The target is a Transposase IS200-like domain-containing protein from Gammaproteobacteria.

Target sequence: MIRRSSPRPLYHITSRGDRREDSYRADGDRRMFLSLLADVCERFNWWGHAYCLMTNHYHLLMETPDGNLSKGMRHLNGVYTQRVNDVHSRCGHVFQGRYKAIIVQEEAYLKELARYIVLDPVRAQMVSQPEDWPWSSFRGTSHIGKIVYRT

Starting binder sequence: MSEKEYPLKLLGAQVMVAAFSLGDSDAIKKKKAKEFKKYMKENNLSLDEVKEELKKNRELVKKRQPEDLDYYDEQISEAIEYIENA

Folding the sequences together gives this model.
Amino acid sequence: MIRRSSPRPLYHITSRGDRREDSYRADGDRRMFLSLLADVCERFNWWGHAYCLMTNHYHLLMETPDGNLSKGMRHLNGVYTQRVNDVHSRCGHVFQGRYKAIIVQEEAYLKELARYIVLDPVRAQMVSQPEDWPWSSFRGTSHIGKIVYRT
Amino acid sequence: MSEKEYPLKLLGAQVMVAAFSLGDSDAIKKKKAKEFKKYMKENNLSLDEVKEELKKNRELVKKRQPEDLDYYDEQISEAIEYIENA
């Protein structure tokens, strides 16, 4: 791996759905979201480190070297909302408000942060072990475009 | 890097991730805070050191995401309160 001469922005990204309804009404919705996330990563040159899709929100850990976080997130949430609404014959927003993202320091602890994020389904008592939740990066997935296991 | 530098920086990042986990229930926030307190004890880290690390992260937020600085302060303040009460 060739180290960059300047820091790349790393973000923890989250968005929360409507309190009355789940953001993912079926497993197909989660598959659709992950497919769109992979497309965003390729189109906007994002590097995915981790993700975890809960019932009414998600956590993403992403690098955005080209400074296009807002544009990529608009695409992801907008297209997902349109497609989910079409599939379920609904209208309106799936996620409450704008996504929230916060810059996270230092590539040196990316693996520990990635592991931290994928434990939330266990903390929420949705599963007993993180490997039992199929909608996180714990199992490893080919659906996220660029995986940052570069050495 | 000093013996404490890596554990402190990692904990600071984990607290930030927890603070910005919009879907977490009160119970989940309390569980995470207990995990943080255990980690602090295991690595001999004080809450003041954690607060100082979060101030360093705040400067990065101020530089890179000034529009989110008030939100950062609000969420970090809440997260620290959970840790204090754990």
């Amino acid at each position: 791996m060739i180290r960059r001469s300047s820091p790349r922005p790393l973000y923890h990204i989250t968005s929360r759905g409507d309190r009355r309804e789940d953001s993912y009404r079926a497993d197909g919705d989660r598959r659709m979201f992950l497919s769109l996330l992979a497309d965003v990563c390729e189109r906007f040159n994002w590097w995915g480190h981790a993700y975890c899709l809960m019932t009414n929100h998600y956590h993403l850990l992403m690098e955005t070297p080209d400074g296009n976080l807002s544009k990529g997130m608009r695409h992801l949430n907008g297209v997902y909302t349109q497609r989910v609404n079409d599939v379920h014959s609904r209208c309106g927003h799936v996620f409450q408000g704008r996504y929230k993202a916060i810059i996270v320091q230092e590539e040196a602890y990316l693996k520990e942060l990635a592991r931290y994020i994928v434990l939330d389904p266990v903390r929420a008592q949705m599963v007993s072990q993180p490997e039992d939740w199929p909608w996180s990066s714990f199992r490893g997935t080919s659906h996220i475009g660029k995986i940052v296991y570069r050495t | 890097m000093s013996e404490k530098e890596y554990p402190l920086k990692l904990l600071g990042a984990q607290v930030m991730v927890a603070a910005f986990s919009l879907g977490d229930s009160d119970a989940i926030k309390k569980k995470k805070a207990k995990e943080f307190k255990k980690y602090m004890k295991e690595n001999n880290l004080s809450l003041d050191e954690v607060k100082e690390e979060l101030k360093k992260n705040r400067e990065l937020v101020k530089k890179r995401q000034p529009e989110d600085l008030d939100y950062y302060d609000e969420q970090i303040s809440e997260a620290i309160e959970y840790i204090e009460n754990a």

All structures and binding effects described here are predicted by computation, and none has been measured in a laboratory.

The first candidate makes three substitutions in the starting minibinder, our initial reference: V17L, G23Q and D24N. Val17, in the binder's first helix, rests against the target's His12 and Tyr116. In the following loop, Gly23 grazes target Arg16 and His57, and Asp24 lies near the like-charged target Asp120. Predicted affinity decreases sharply. No reliable bound arrangement emerges, so any benefit of removing the charge repulsion cannot be separated from the effects of the two larger side chains.

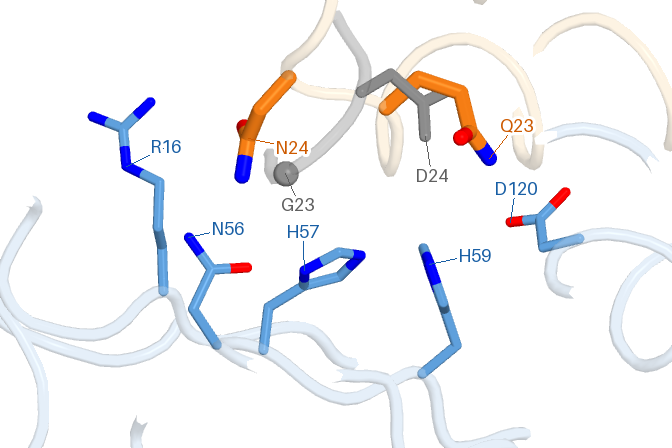
D24N and G23Q, overlaid on the reference pose near target Arg16, His57 and Asp120, with old side chains gray, new ones orange and target residues blue. In every panel, a dashed line is a polar contact in that particular model; only those that persist from model to model count as bonds in the text.

Q65M alters a binder loop glutamine that hydrogen-bonds to the backbone of target Ala101 and Ile103 and leans on Ile102. This candidate comes out far behind in the prediction, and its placement on the target is uncertain. Methionine has a similar length but no amide, which suggests that the backbone hydrogen bonds help anchor the binder.

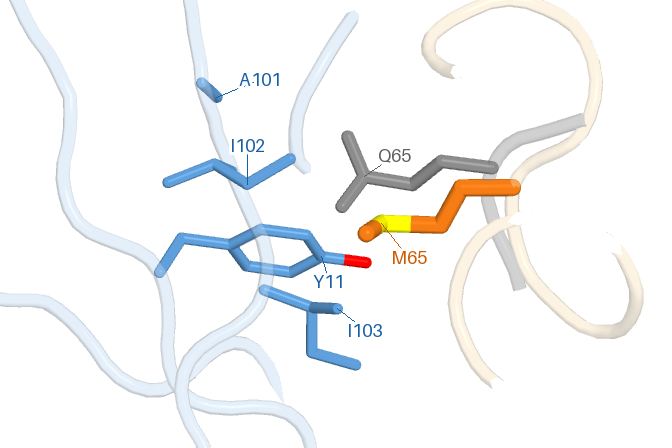
Q65M, overlaid on the reference pose, with target Ala101, Ile102 and Ile103.

F20T replaces a ring in the binder's first helix that lies against target Ile102. Predicted affinity increases, and this candidate becomes the reference. Thr20 still touches Ile102, and it hydrogen-bonds to target His12 and, through the backbone, to Thr14. Binder Met16, Val17 and Ala18 gain contacts with target Val104, Ile117 and Tyr116 respectively, although binder Val61 loosens from Ile102. A small polar side chain probably suits the neighboring histidine and lets the helix settle more snugly.

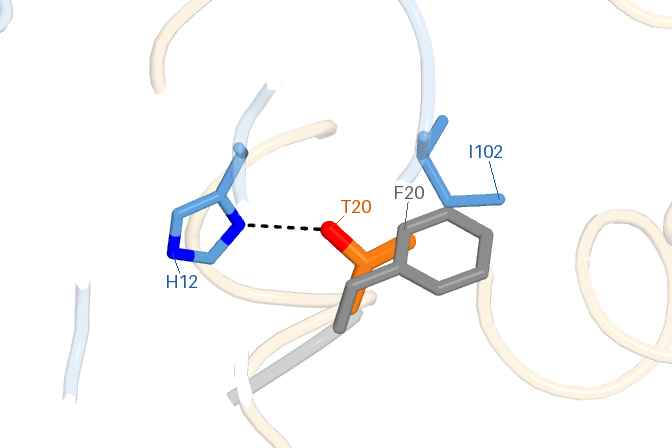
F20T with target His12 and Ile102.

Near the start of the same helix, Y6F removes the hydroxyl from a tyrosine that contacts target Tyr109 and hydrogen-bonds to Glu112. The result is a much poorer predicted binder. Phe6 only brushes Tyr109, and the loss spreads: binder Val17 leaves target Ile117, and hydrogen bonds disappear from binder Thr20 to target His12 and from binder Asn57 to the target's Ile103 backbone. In this sequence, the hydroxyl may help hold the helix in position.

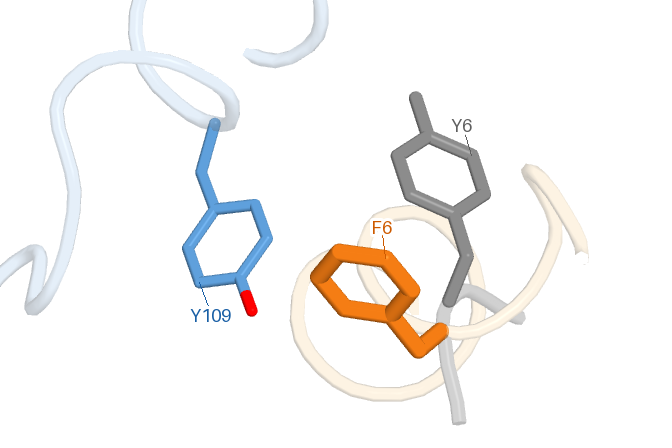
Y6F with target Tyr109, the old binder overlaid on the new pose.

K9R exchanges one positive side chain for another where the binder's Lys9 lies along target Tyr109. Predicted affinity is far lower, and the complex cannot be modelled with confidence. Since the charge is preserved, lysine's slender shape may matter, but the contacts offer no firm explanation.

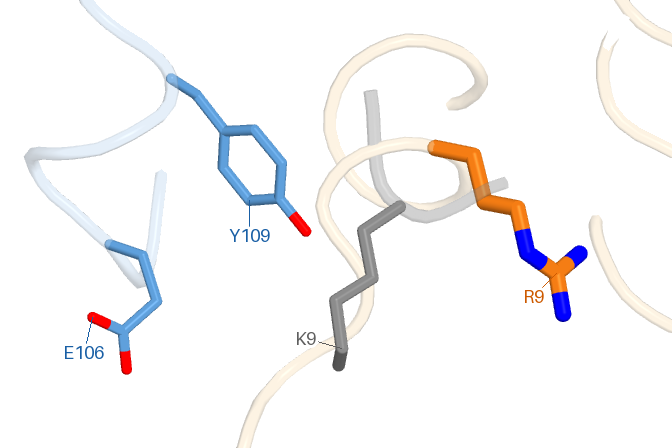
K9R with target Glu106 and Tyr109.

The next candidate combines L22P, I28T and K56E. The binder's loop residue Leu22 touches target Thr14 and Lys100, Ile28 in its second helix meets target Arg123 and Ala124, and Lys56 in its third helix just reaches target Gln105. Together they are predicted to weaken binding greatly. No dependable pose is found, and this candidate alone cannot show which substitution is responsible.

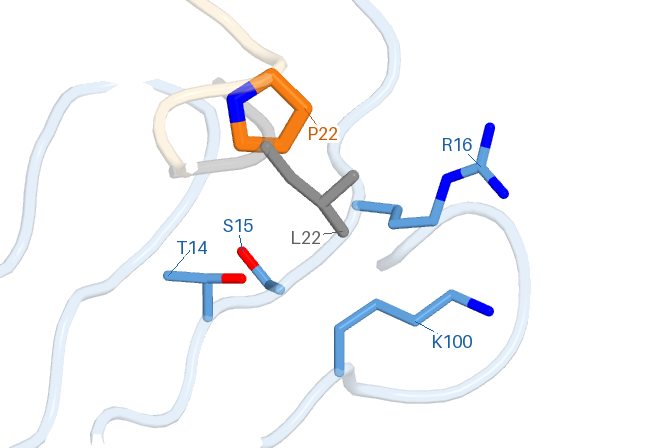
L22P with target Thr14, Arg16 and Lys100.

Y6I, T20E and V61N are tested together. Binder Tyr6 engages target Tyr109 and Glu112, Thr20 bonds to target His12 and Thr14 while touching Ile102, and Val61 skims target Ile102 and Ile103. The candidate falls far behind the reference in the prediction, without a convincing docked structure. Losing the ring at position 6 or placing a longer, charged side chain at position 20 could each be costly, though neither is isolated.

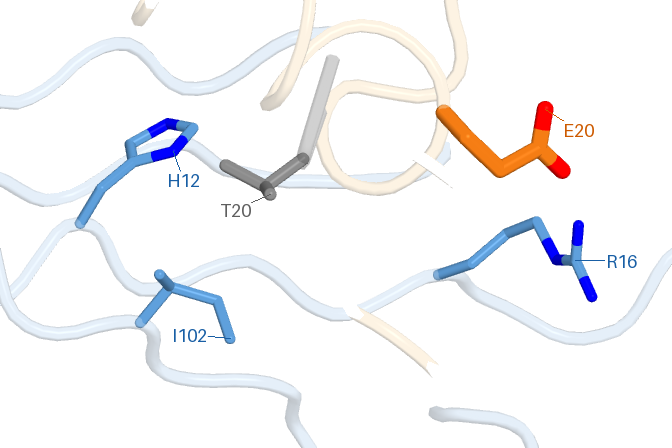
T20E, overlaid on the reference pose, with target His12, Arg16 and Ile102.

Another candidate brings together Y6F, Q14M and L22P. In the reference, binder Tyr6 contacts target Tyr109 and Glu112, Gln14 sits against target Tyr116, and Leu22 meets target Thr14 and Lys100. This is a better predicted binder, and all three substitutions are carried into the new reference. Phe6 now lies against both Tyr109 and Glu112, Met14 covers Tyr116, and Pro22 contacts target Thr14, Arg16 and His57. Binder Val17, Ala18 and Thr20 give up their packing with target Ile117, Tyr116 and Ile102 respectively.

Methionine plausibly offers the tyrosine ring a more hydrophobic partner, and proline may stiffen the loop, but neither can be credited separately. Y6F was harmful alone, so its cost appears to be offset or removed by the accompanying changes.

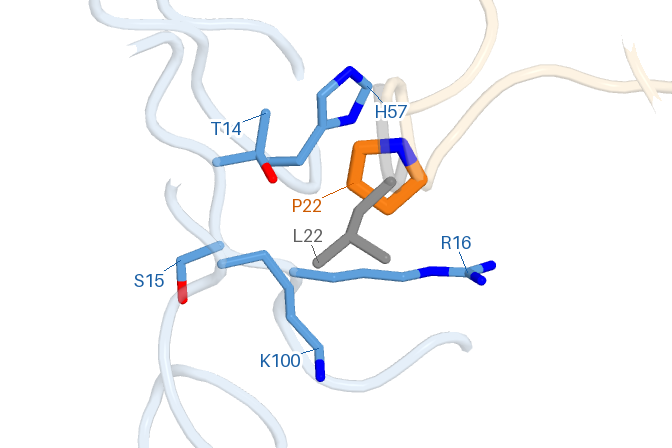
L22P with target Thr14, Arg16, His57 and Lys100.

D68E lengthens an acidic side chain in the binder's fourth helix that makes only glancing contact with target Ala101 and Ile102. Predicted affinity is essentially unchanged, so the reference stays. Glu68 forms a salt bridge with target Lys100 and rests on Ile102, while binder Leu10 gains target Leu113. The salt bridge may do little more than repay the cost of ordering flexible side chains and stripping away their water.

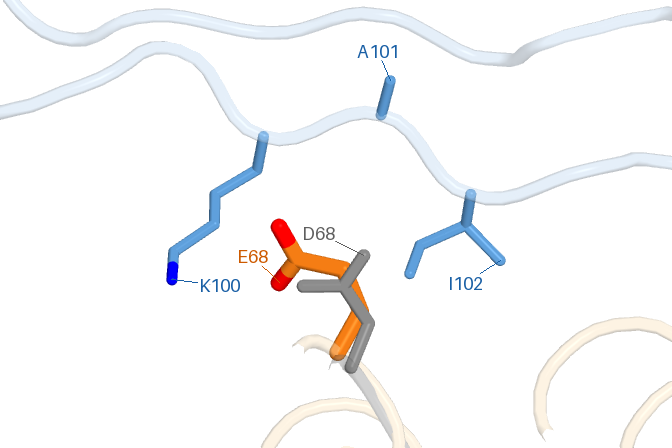
D68E with target Lys100, Ala101 and Ile102.

D68E is then paired with G12A and S25T. Binder Asp68 lightly touches target Ala101 and Ile102, while Gly12 and Ser25 have no lasting contact with the target. The prediction puts this candidate about level with the reference, which is retained. Glu68 makes the same contacts as before, and binder Gln65 picks up target Tyr11. Ala12 and Thr25 stay clear of the target, which probably explains why they add nothing evident.

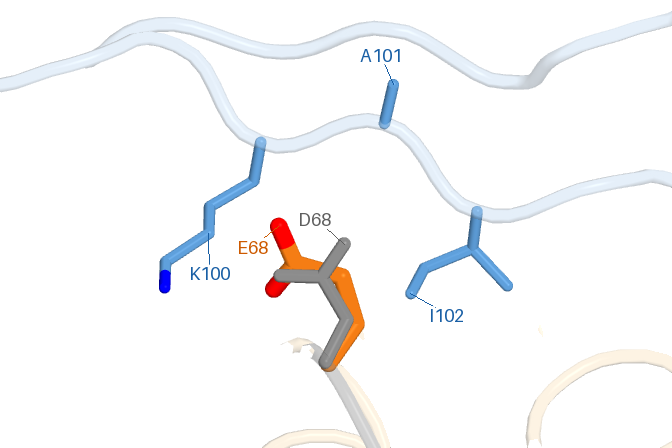
D68E alongside target Lys100, Ala101 and Ile102.

K56E, on its own, reverses the charge of a third-helix lysine that has no steady target partner in the current reference. Predicted affinity decreases steeply. Yet Glu56 forms a salt bridge with target Arg4, binder Glu67 forms one with target Arg98, and binder Asn57 hydrogen-bonds to target Gln105. Meanwhile, binder Phe6 loses target Glu112 and Gln65 loses its packing on target Ile103. The new polar contacts may draw the binder away from a better fit.

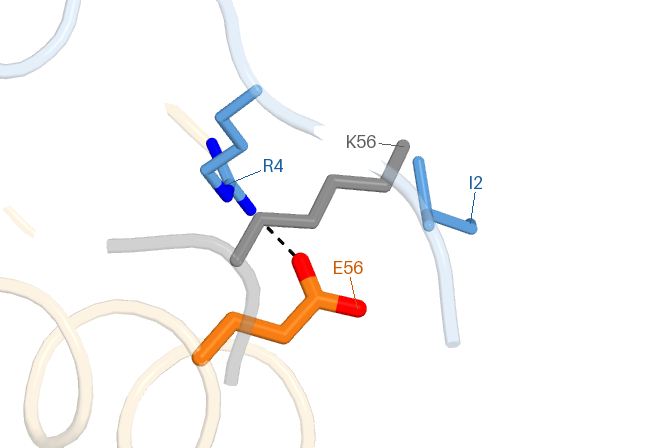
K56E with target Ile2 and Arg4.

Next come M1Q, A13E and Y71F. The binder's Met1 brushes target Ala108, Ala13 nestles against target Tyr109 and Leu113, and Tyr71 in the fourth helix contacts target Lys100 and Ile102. Predicted affinity is much lower. Gln1 makes no lasting contact, Phe71 keeps only Lys100, and Glu13 lies against target Val104 and Leu113. Binder Met16 loses Val104, and Asp24 moves away from target Asp120. A carboxylate among hydrophobic side chains is a likely liability, although the other substitutions may contribute.

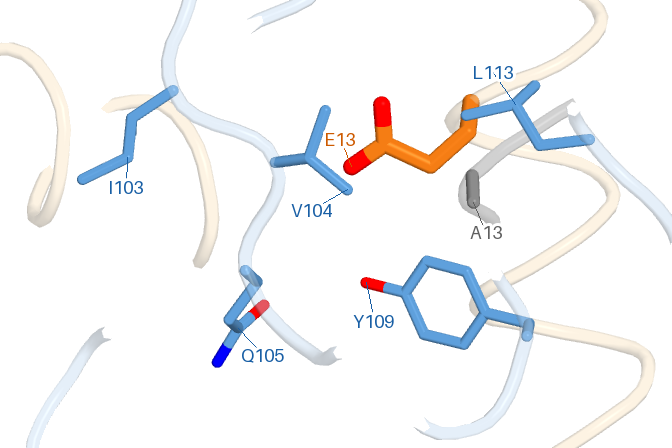
A13E with target Val104, Tyr109 and Leu113.

V17N, K31R and Y71E form the next candidate. Binder Val17 fits against target His12, Leu113 and Tyr116, Lys31 grazes target Val122 and Arg123, and Tyr71 rests on target Lys100 and Ile102. The combination is predicted to weaken binding severely and yields no trustworthy pose. Trading both a valine and an aromatic ring for strongly polar groups probably sacrifices hydrophobic packing, but the individual costs are unknown.

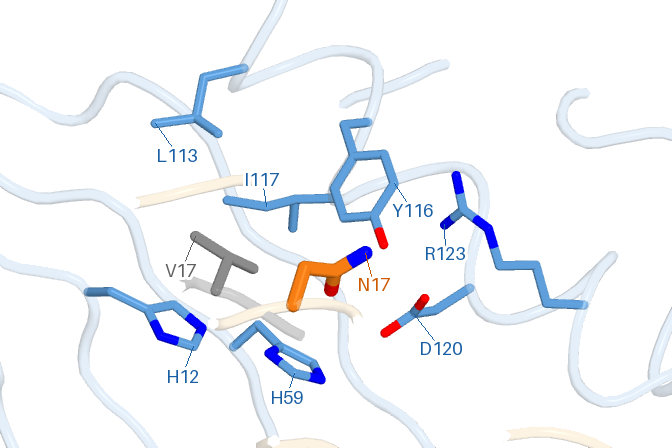
V17N, overlaid on the reference pose, with target His12, Leu113 and Tyr116.

K9H, L10Y and R64Y introduce rings at three binder positions. Lys9 touches target Tyr109, Leu10 touches target Tyr109 and Glu112, and Arg64 in the third helix lies along target Ile103. This candidate is a far poorer predicted binder. His9 and Tyr64 keep their partners, but Tyr10 retains only Glu112, and binder Leu60 and Gln65 stop packing against Ile103. Binder Thr20 regains target Thr14 and Ile102, and Gln65 gains target Tyr11, without making up the difference. The rigid rings may fit less well than the flexible chains they replace.

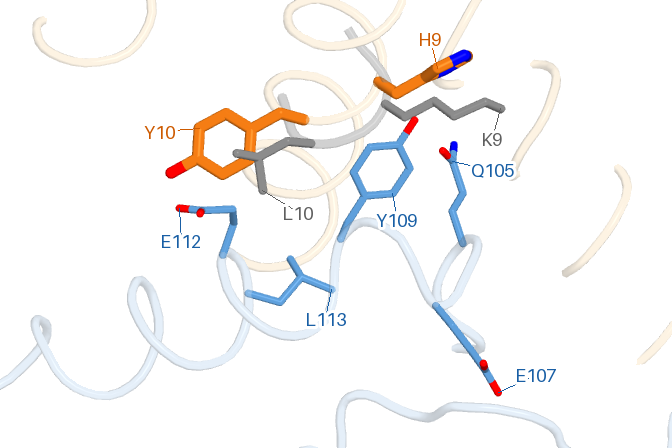
L10Y and K9H with target Tyr109, Glu112 and Leu113.

G12A alone adds a methyl group to a first-helix glycine with no regular target contact. Predicted affinity holds about steady, and the reference is kept. Ala12 does not engage the target either. Alanine generally favors a helix more than glycine does, but no benefit is apparent here.

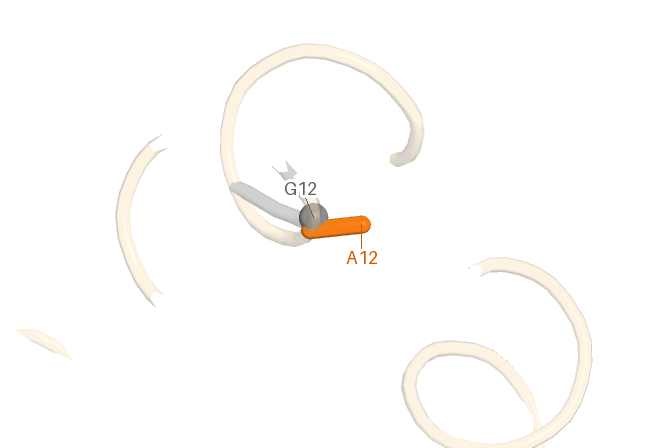
G12A, with no target residue close enough to be drawn.

K9E puts a negative charge where binder Lys9 rests on target Tyr109. It comes out far behind in the prediction, with no well-defined bound position. Nearby target glutamates might repel it, but charge cannot be the whole story, because arginine also fared badly. Lysine's particular combination of shape and charge seems to be preferred.

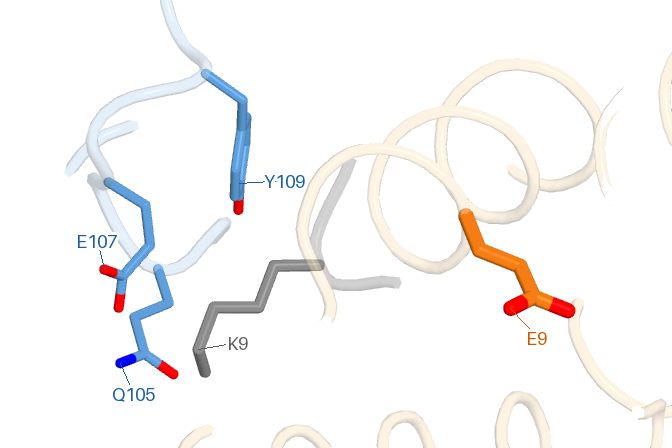
K9E, overlaid on the reference pose, with target Gln105, Glu107 and Tyr109.

M14W, M16Y and K32I are made together. Binder Met14 lies on target Tyr116, Met16 on target Ile102 and Val104, and Lys32 in the second helix forms a salt bridge with target Asp120 while touching Arg123. Predicted affinity decreases greatly. Trp14 keeps Tyr116, Tyr16 keeps only Ile102, and Ile32 touches Arg123 but cannot pair with Asp120. Binder Glu35 also loses its salt bridge to Arg123, and Phe6 loses target Glu112. Lost charge pairing and added bulk may both contribute.

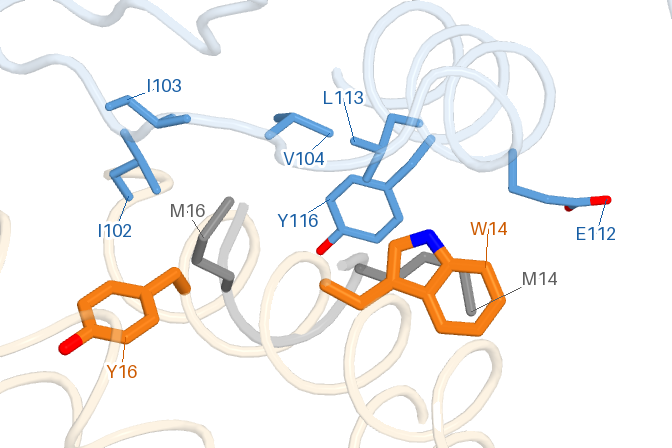
M16Y and M14W with target Ile102, Val104 and Tyr116.

The best design overall carries F20T together with Y6F, Q14M and L22P. Its predicted affinity is far higher than that of the starting binder, and its interface is modelled with confidence.

Final binder sequence: MSEKEFPLKLLGAMVMVAATSPGDSDAIKKKKAKEFKKYMKENNLSLDEVKEELKKNRELVKKRQPEDLDYYDEQISEAIEYIENA

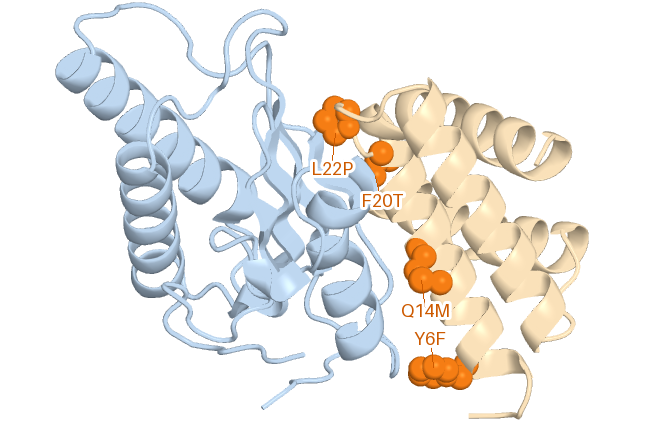
The final complex, with the target pale blue, the binder pale orange and side chains that differ from the start shown as orange spheres.

For this target, the predictions favor a first helix with closely fitting, largely nonpolar side chains. Binder Phe6, Lys9, Leu10 and Ala13 gather around target Tyr109, Met14 and Val17 meet target Tyr116, and Met16 spans target Ile102 and Val104. Position 9 does best as lysine, and phenylalanine at position 6 is supported only alongside Met14 and Pro22. Position 20 favors a small hydrogen-bonding residue facing target His12, with Pro22 nearby against target Thr14, Arg16 and His57.

Along the target strand from Lys100 to Ile103, the predictions favor the amide of binder Gln65 for backbone hydrogen bonds, with Leu60, Arg64, Tyr71 and Tyr72 packed around it. Across the site, binder Lys32 and Glu35 supply complementary charges for target Asp120 and Arg123, while Ile28 and Phe36 rest on target Ala124 and Tyr116.

The predictions argue against removing the Gln65 amide or placing glutamate at position 56. Less certainly, because these changes came in combinations, they disfavor polar groups at positions 13 and 17 and bulky rings at 10, 14 and 16. Extra salt bridges at the edge of the site bring no predicted gain in the candidates tested, so the fit of the existing interface deserves priority.